# A nanobody interface with a Bacteroidota anti-sigma factor antagonist

## The starting design

The starting design is a 116-residue nanobody that sits against a largely helical face of an anti-sigma factor antagonist from Bacteroidota. Every structure and every judgment of binding here comes from computation, not measurement.

Target sequence, possibly one domain of the protein: MNITESKAGEINIVSIEGRLDTTNYGELEHHLSSLTDNDEVQILLDLSQLEYISSSGLRILLMFLKKIKAAEGRFMLCSMSNDIKEIFEISGFINIFEIFDDQEAALK

Starting nanobody: QVQLQESGGGLVQAGGSLRLSCVASGRTNSDFLDVWFRQAPGKERKFVAAILDDETFDAESVKGRFTISRDNAKNTVHLQMNSLKPEDTAVYYCHSFNFDDLKNYWGKGTQVTVSS

In silico complex, binder last:
């Protein structure tokens, strides 16, 4: 799994490539914790290169949603493939996350 | 096999309160996202509230009026509905998502009718 970061104004963009699963969810946890520990709580997670997400991956996303909500921040997701979107729809996650078609939609 | 059963619906006057319950049988753990949905006649099913562990999430239309809670010892999810309005009239559905096997469970619904 590859993680890259960039910034658009006050929004930190975190891009994930590959698989988010039990073998590597700690890498994403480390990146997001580094942001939240430094009060960077305006975060856009770009899922355009995400190929797979496990239950461990879903749990990490929910953990950070809760943490960022508690800090009165904003946790956004964008650019889901149809396969990833189906998982979010089946789980009901589509109802609790802010989800956008792409970065442009999320950053407006 | 997890089974969900809603109760507590009924007819209530505007401004009144109801408490919905959803009893989950067959749960082997507490690792669930529990959700209340509602569906008004002729409309799409809509999110109302969710609970994961001790964190709650509310739809804007019910924020401050409805409270979701969970009693893990009784395998029961509650929806306390206060300051009810006629637009809250719907069938209310209990839903649970299991993180271990990625399975969804739905109840059969309970009718809530708010008269003006």
């Amino acid at each position: 799994m590859n993680i890259t970061e960039s910034k658009a104004g006050e929004i930190n963009i975190v891009s994930i490539e590959g698989r988010l699963d039990t073998t590597n969810y700690g890498e994403l946890e480390h990146h997001l914790s580094s942001l939240t520990d430094n009060d960077e709580v305006q975060i856009l997670l770009d899922l355009s290169q995400l190929e797979y997400i496990s239950s461990s991956g879903l749990r990490i996303l929910l953990m950070f949603l809760k943490k960022i909500k508690a800090a009165e921040g904003r946790f956004m997701l964008c650019s889901m493939s149809n396969d990833i979107k189906e998982i979010f729809e089946i789980s009901g996650f589509i109802n609790i996350f802010e989800i956008f078609d792409d970065q442009e939609a999320a950053l407006k | 096999q997890v089974q969900l059963q809603e109760s507590g619906g009924g007819l209530v006057q505007a401004g009144g309160s109801l408490r919905l319950s959803c009893v989950a049988s067959g749960r082997t753990n507490s690792d669930f996202l529990d959700v209340w949905f509602r569906q008004a006649p002729g409309k799409e099913r809509k999110f109302v509230a969710a609970i994961l562990d001790d964190e709650t999430f509310d739809a804007e239309s019910v924020k401050g009026r409805f409270t979701i809670s969970r009693d893990n010892a009784k395998n029961t999810v509650h929806l306390q509905m206060n300051s009810l309005k006629p637009e809250d009239t719907a069938v209310y559905y209990c839903h649970s998502f299991n993180f271990d096997d990625l399975k969804n469970y739905w109840g059969k619904g309970t009718q809530v009718t708010v008269s003006s």

Residues are numbered sequentially along each chain, not by an antibody scheme. In CDR1, Asp31 forms a salt bridge with target Arg59, and Leu33 lies against target Phe93. Framework Phe47 meets target Asn95 and Ile96. In CDR2, Leu52 touches target Leu62, Glu55 rests on target Lys66, and Phe57 covers target Leu65, Lys66 and Ile96. In CDR3, Phe97 contacts target Ser91, Phe99 contacts target Leu58 and Phe93, and Asn104 both leans on target Ile90 and hydrogen-bonds to its backbone.

All substitutions are in the nanobody. Each variant is made from, and compared with, the working design, meaning the best one so far.

## The CDR2 and CDR3 contacts

Relative to the working design, L52Y, F57S and L102F together are predicted to disfavor complex formation. No reliable pose emerges, so the new contacts are unknown. The variant enlarges the CDR2 residue on target Leu62, removes the ring covering target Leu65, Lys66 and Ile96, and enlarges a CDR3 residue that only grazes target Ile90. Any of these could be responsible.

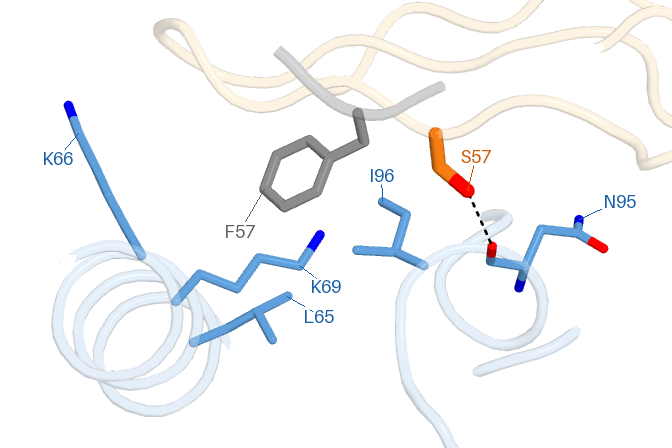
F57S is shown near target Leu65, Lys66 and Ile96, with the old side chain gray, the new one orange and target residues blue, as in all close-ups. Throughout, dashed lines are the polar contacts of just the one model drawn; only those that persist from model to model count as bonds in the text.

With F97Q in CDR3, predicted affinity is maintained. The phenylalanine lies against target Ser91, whereas the glutamine hydrogen-bonds to that serine and touches target Phe93. A polar contact apparently can stand in for the ring, though Phe97 stays in the working design.

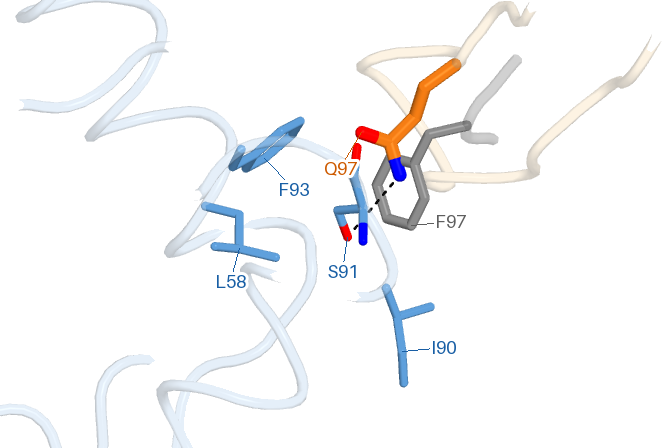
F97Q is shown with target Leu58, Ile90, Ser91 and Phe93.

If L52E, E55G and F57S are tested together, the prediction is that they will come out behind the working design. The variant cannot be placed on the target with confidence. It puts a charge where leucine meets target Leu62 and strips CDR2 of side chains that reach target Leu65, Lys66 and Ile96. F57S is shared with the first variant, which suggests that the ring matters but does not isolate its effect.

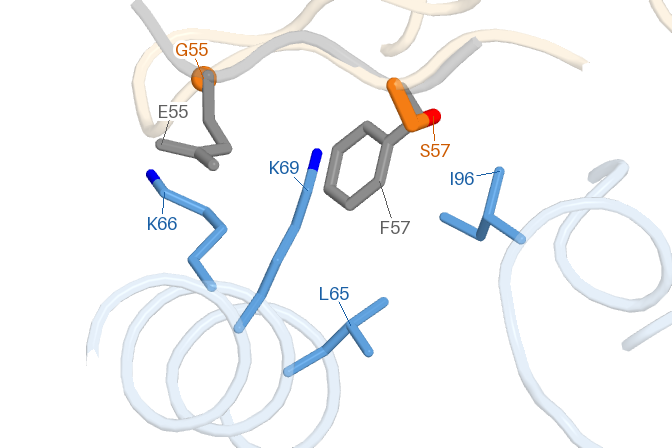
F57S and E55G are shown near target Leu65, Lys66, Lys69 and Ile96, with the variant laid onto the earlier design's pose.

The N104M variant is expected to keep the affinity of the working design and is not carried forward. Methionine preserves this CDR3 position's contact with target Ile90 but gives up the hydrogen bond to its backbone. That bond seems dispensable, at least when a nonpolar side chain takes its place.

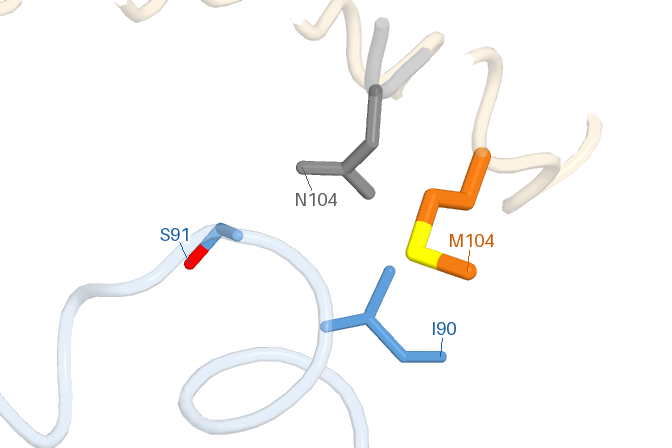
N104M is shown with target Ile90 and Ser91.

In the presence of E55Q, predicted binding appears unaffected. Glutamate rests against target Lys66, and the similarly shaped glutamine touches both that residue and target Lys69. A negative charge at this CDR2 position therefore does not seem essential, despite the nearby lysines. Glu55 is retained.

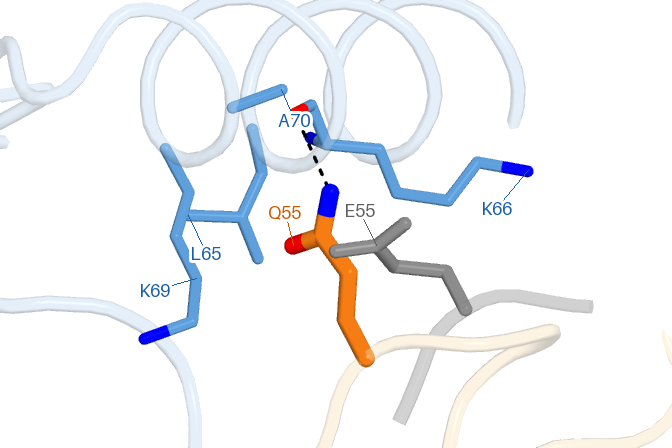
E55Q is shown with target Leu65, Lys66 and Lys69.

In the model, D53G, F97S and F99N together leave complex formation about as favorable as before. In CDR2, Asp53 has no steady contact, and its replacement only brushes target Arg59. In CDR3, Ser97 nestles against target Ile90 and Ser91 and hydrogen-bonds to their backbones. Asn99 loses the ring's contact with target Phe93, instead bonding to the backbone of target Ile53 and touching target Ser54, Leu58 and Ile87. Binder Leu52 also reaches target Leu58. This more polar arrangement may offset the lost aromatic contacts, but it is not adopted.

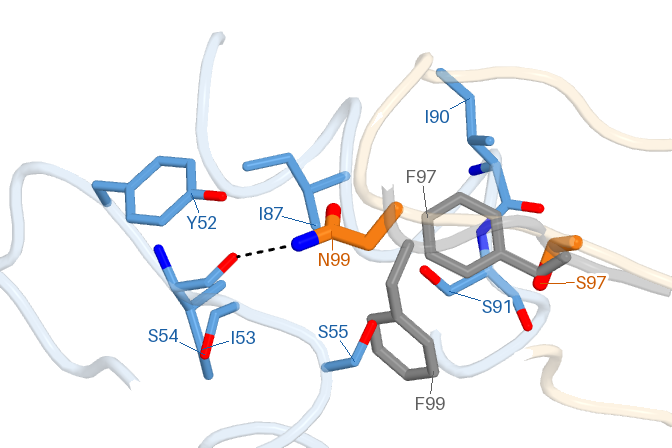
F99N and F97S are shown near target Ile53, Ser54, Ile87, Ile90 and Ser91, with the old binder laid onto the new pose.

With L52V, predicted affinity improves, and this variant becomes the working design. Valine touches target Leu62 just as leucine does, so the differences in contacts lie elsewhere. Binder Leu33 now reaches target Gly92 and Phe99 reaches target Arg59, while framework Phe47 lets go of target Ile96. The shorter CDR2 side chain may allow the neighboring loops to settle more favorably.

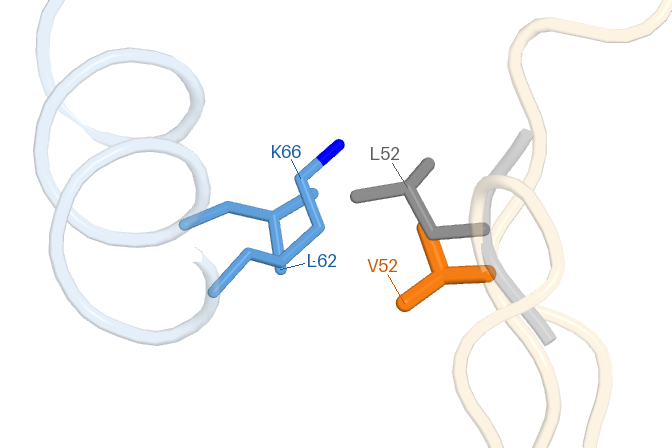
L52V is shown with target Leu62 and Lys66.

## Binder position 97 and the contacts with target Arg59

If F97Q is tested in this new background, it should again come out level in predicted binding. Phe97 now lies against target Leu58 and Ser91. Glutamine instead touches target Ile90, Ser91 and Gly92, and hydrogen-bonds to the Ile90 backbone. Binder Asn104 loses its hold on that isoleucine, and binder Leu102 moves from target Ser55 to Ile90 and Ser91. CDR3 seems to redistribute its contacts without net gain, and the working design is unchanged.

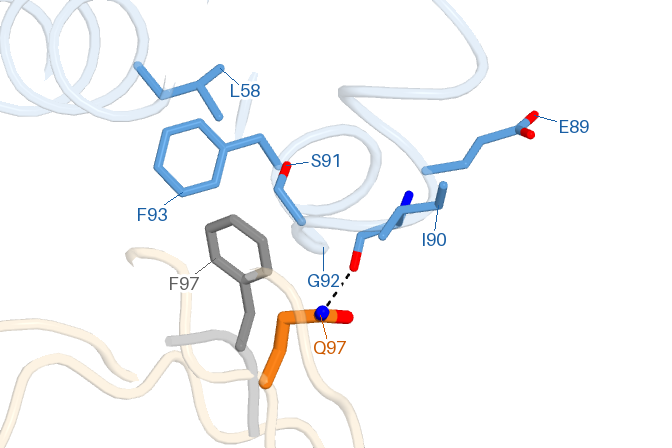
F97Q is shown with target Leu58, Ile90, Ser91, Gly92 and Phe93.

The F97M variant is predicted to keep the affinity of the working design and is set aside. Methionine retains the contact with target Ser91 and trades target Leu58 for Phe93, while binder Leu102 picks up Leu58. A flexible nonpolar chain thus appears to be an adequate substitute for the ring.

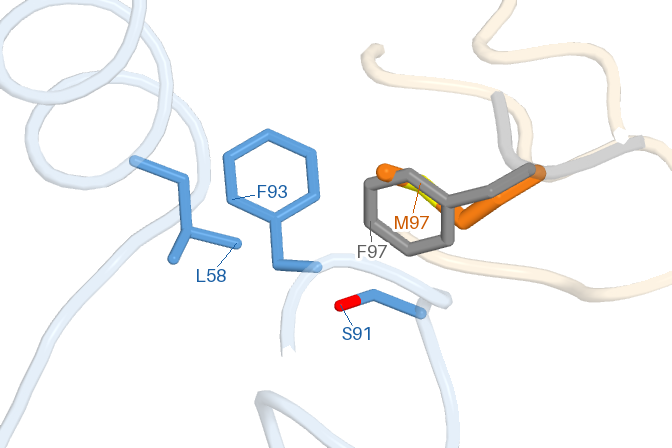
F97M is shown with target Leu58, Ser91 and Phe93.

In the presence of D100E, modelled binding appears unaffected. Asp100 in CDR3 forms a salt bridge with target Arg59 in the current structure, whereas the longer glutamate finds no steady partner. The bridge may contribute little, perhaps because binder Asp31 also pairs with this arginine. Asp100 is retained.

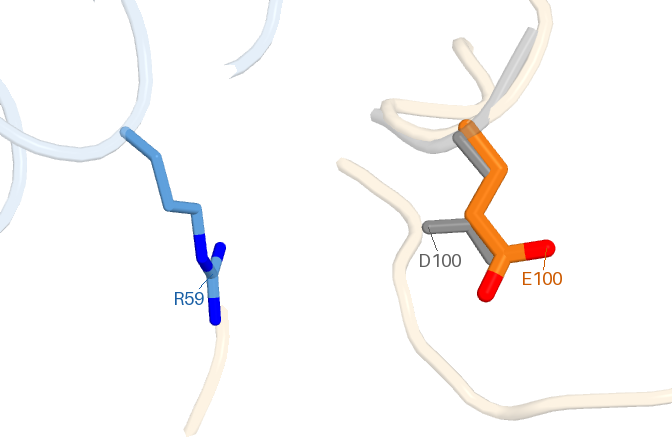
D100E is shown with target Arg59.

Relative to the working design, D31S seems to leave predicted complex formation unaffected. In CDR1, the salt bridge to target Arg59 becomes a hydrogen bond from serine. Either aspartate can evidently be replaced singly, although no variant replaces both. Asp31 is retained.

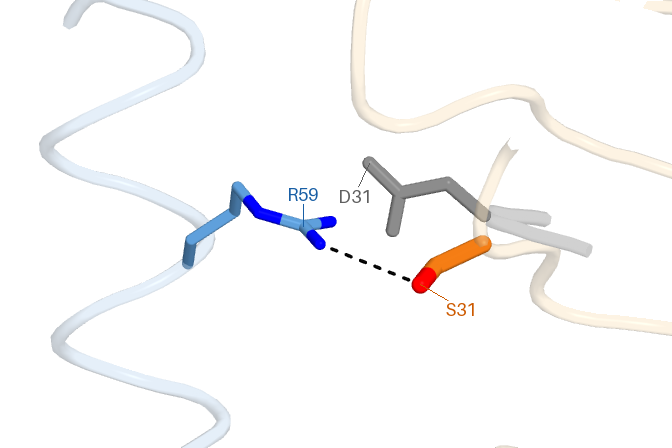
D31S is shown with target Arg59.

## The surface from target Ser55 to Phe93

With F99N alone, predicted affinity worsens sharply. Phe99 in CDR3 spans target Arg59, Leu62 and Phe93, and the asparagine variant has no dependable pose. A small amide is probably a poor cover for this largely nonpolar patch. The same substitution is tolerated alongside D53G and F97S in the Leu52 background, so its cost appears to depend on the surrounding residues.

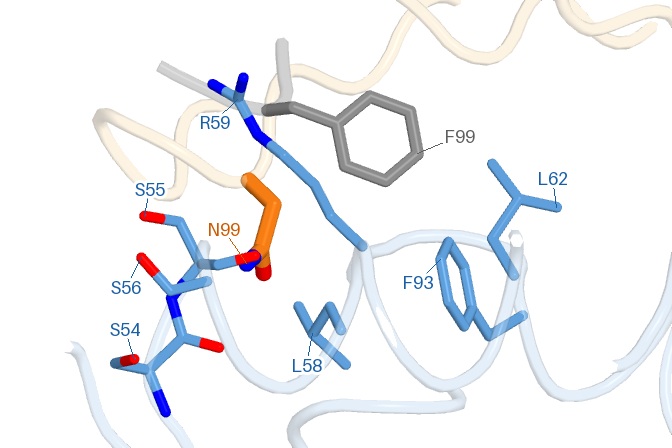
F99N is shown near target Leu58, Arg59, Leu62 and Phe93, with the variant laid onto the earlier design's pose.

If L33R is tested, it should fall far behind the working design in predicted binding. Leu33 in CDR1 fits against target Gly92 and Phe93, and with arginine the model finds no convincing placement. A long, charged side chain is likely hard to accommodate against a glycine and an aromatic ring, where no acidic partner is evident.

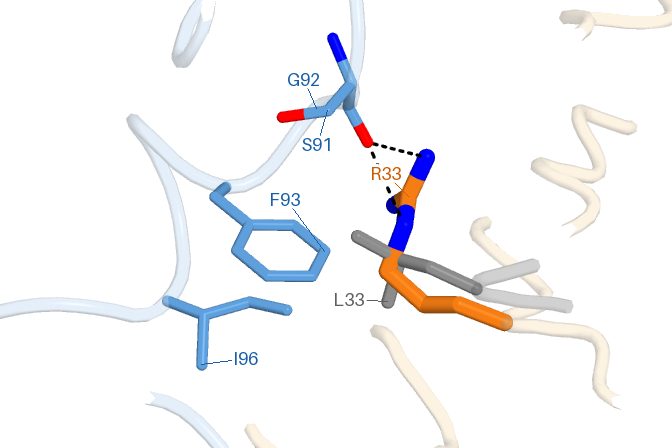
L33R is shown with target Ser91, Gly92, Phe93 and Ile96.

The F99W variant is expected to lose affinity for the target. Tryptophan keeps the contacts with target Leu62 and Phe93 but not the one with Arg59. Binder Phe97 gains target Ile90, while Leu102 comes away from target Ser55. The larger ring may disturb the seating of CDR3, so extra nonpolar bulk does not seem to help here.

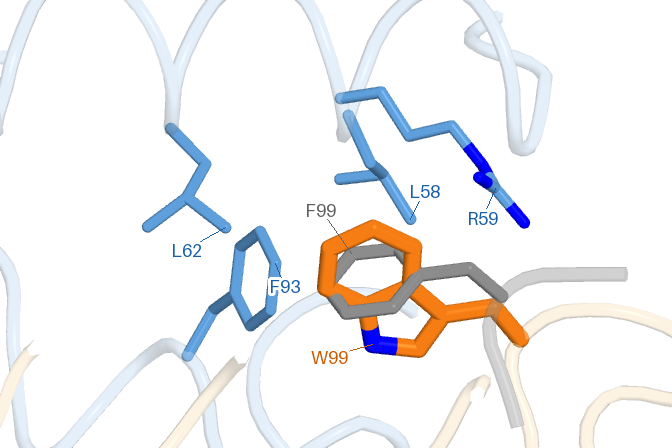
F99W is shown with target Leu58, Arg59, Leu62 and Phe93.

In the presence of F97L, predicted binding appears diminished. Like methionine, leucine touches target Ser91 and Phe93 and leaves target Leu58 to binder Leu102. Framework Phe47 regains target Ile96 and Leu33 loses target Gly92, reversing some of the changes that accompany L52V. Leucine's branched shape may fit less well, but its own contacts do not explain why it fares worse than methionine.

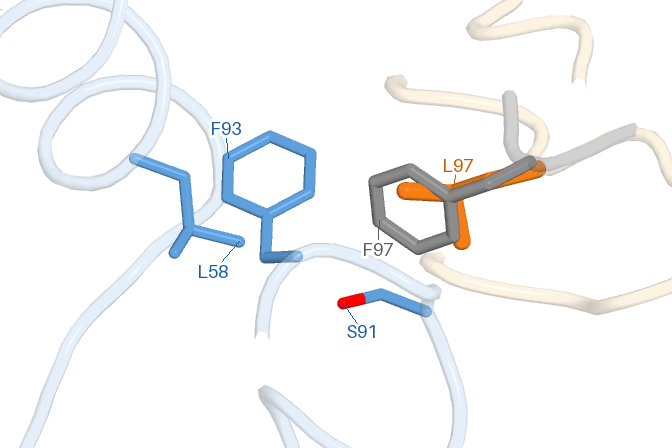
F97L is shown with target Leu58, Ser91 and Phe93.

Relative to the working design, L102M is predicted to favor complex formation strongly, and it is carried forward with L52V. Leucine at this CDR3 position touches target Ser55, and methionine extends the contact to target Ser54. Binder His95 gains hydrogen bonds to the backbones of target Ile90 and Ser91, and the backbone of binder Phe99 bonds to target Ser55. Binder Asn104 loses its bond to target Ile90. The unbranched, flexible side chain may let CDR3 seat in a way that supports these new polar contacts.

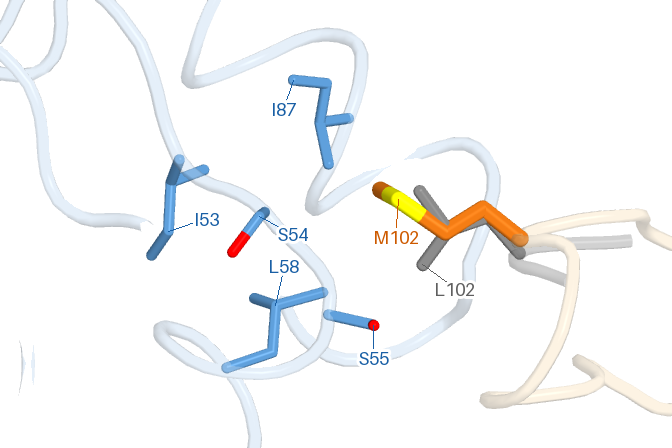
L102M is shown with target Ile53, Ser54, Ser55, Leu58 and Ile87.

## CDR2 along the target's lysines, with CDR3

With E55Y, predicted affinity worsens. Glu55 now forms a salt bridge with target Lys69 as well as resting on Lys66, and tyrosine keeps only the Lys66 contact. Binder His95 loses its bond to target Ser91, and Met102 shifts from target Ser54 toward Leu58. Since neutral glutamine is tolerated in an earlier background, the rigid ring and the loss of Lys69 contact may matter more than the charge itself.

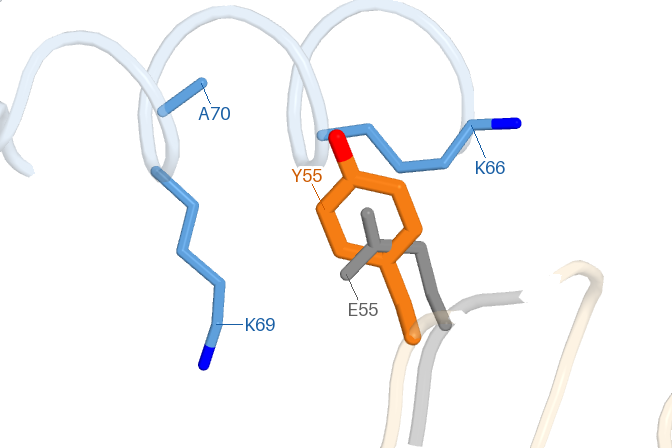
E55Y is shown with target Lys66, Lys69 and Ala70.

If D53E, E55M and F99I are tested together, they should come out ahead in predicted binding, and all three join the working design. Glu53 preserves the salt bridge that Asp53 now makes with target Lys66. Met55 gives up the bridge to target Lys69 but lies across target Leu62, Leu65, Lys66 and Lys69, plausibly because methionine suits both leucines and the hydrocarbon stems of lysines. Ile99 keeps the contacts with target Arg59 and Phe93, without the backbone bond to Ser55.

Elsewhere, binder Leu33 reaches target Ile96, Phe57 reaches target Lys69, and Asp100 pairs with target Arg59, while His95 loses its bond to target Ser91. Broader nonpolar coverage is a reasonable explanation, but no single substitution can be credited.

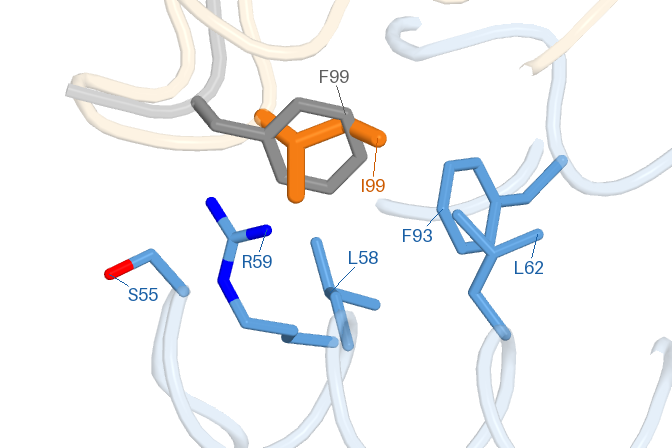
F99I is shown with target Ser55, Leu58, Arg59, Leu62 and Phe93.

The variant combining V52L, D54T and F97K is predicted to lose much of its affinity. The pose shifts, and the restored Leu52 touches target Lys66 instead of Leu62. Thr54 has no steady contact, whereas Asp54 forms a salt bridge with that lysine. Lys97 stays on target Ser91 and Phe93 and bonds to the Ser91 backbone, but leaves Leu58.

Binder Glu53, Ile99 and Met102 add contacts with target Lys66, Leu62 and Phe93, respectively. However, binder Asp31 loses its bridge to target Arg59, Leu33 loses target Gly92, and Phe57 loses target Lys69. Undoing L52V, removing an acid and placing a charge beside nonpolar residues could each contribute.

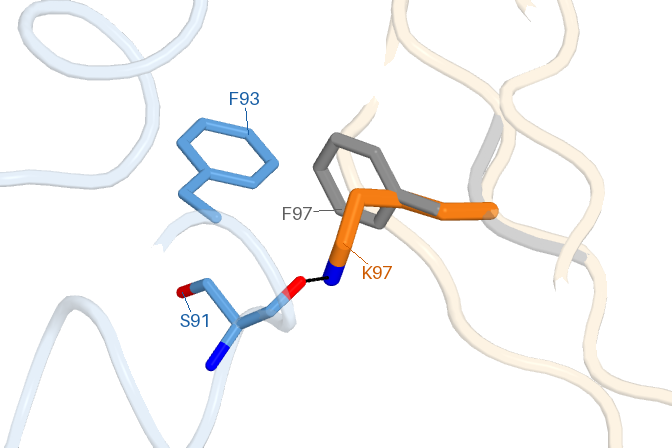
F97K is shown with target Ser91 and Phe93, with the old binder laid onto the new pose.

## The whole interface

The best design carries L52V, D53E, E55M, F99I and L102M. It is predicted to bind far better than the starting design, and its interface is modelled with confidence.

Final nanobody: QVQLQESGGGLVQAGGSLRLSCVASGRTNSDFLDVWFRQAPGKERKFVAAIVEDMTFDAESVKGRFTISRDNAKNTVHLQMNSLKPEDTAVYYCHSFNIDDMKNYWGKGTQVTVSS

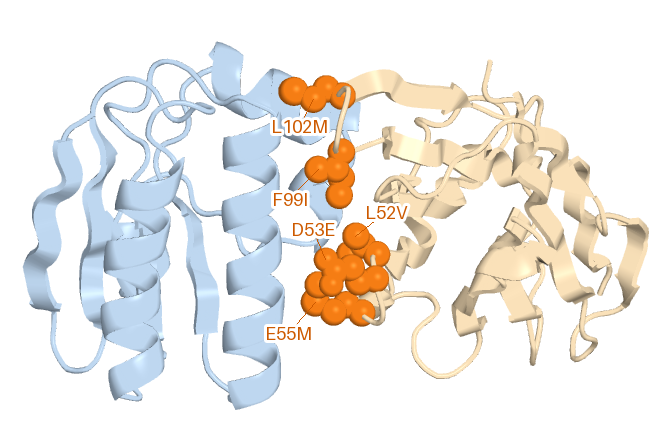
The final complex is shown with the target pale blue, the binder pale orange and the side chains that differ from the start as orange spheres.

The predictions favor nonpolar coverage of target Leu58, Leu62, Leu65, Phe93 and Ile96, with shape counting for more than bulk. Around target Phe93, they favor leucine at binder position 33 and phenylalanine or, in combination, isoleucine at 99. Valine is preferred to leucine at binder position 52, against target Leu62. Methionine at 102, beside target Ser54, Ser55 and Leu58, gives the largest predicted gain from one substitution. Binder Met55 and Phe57 cover target Leu65 and the neighboring lysines, although neither residue's contribution is isolated.

Acidic side chains complement the target's basic residues, with binder Glu53 and Asp54 facing Lys66, and Asp31 and Asp100 facing Arg59. The latter two tolerate the single replacements tried, as does binder Asn104. Binder position 97 accepts phenylalanine, methionine or glutamine.

The predictions disfavor arginine at binder position 33, tyrosine at 55, leucine at 97, and tryptophan or an unaccompanied asparagine at 99. Serine at 57, threonine at 54 and lysine at 97 also warrant caution, but they appear only in unfavorable combinations.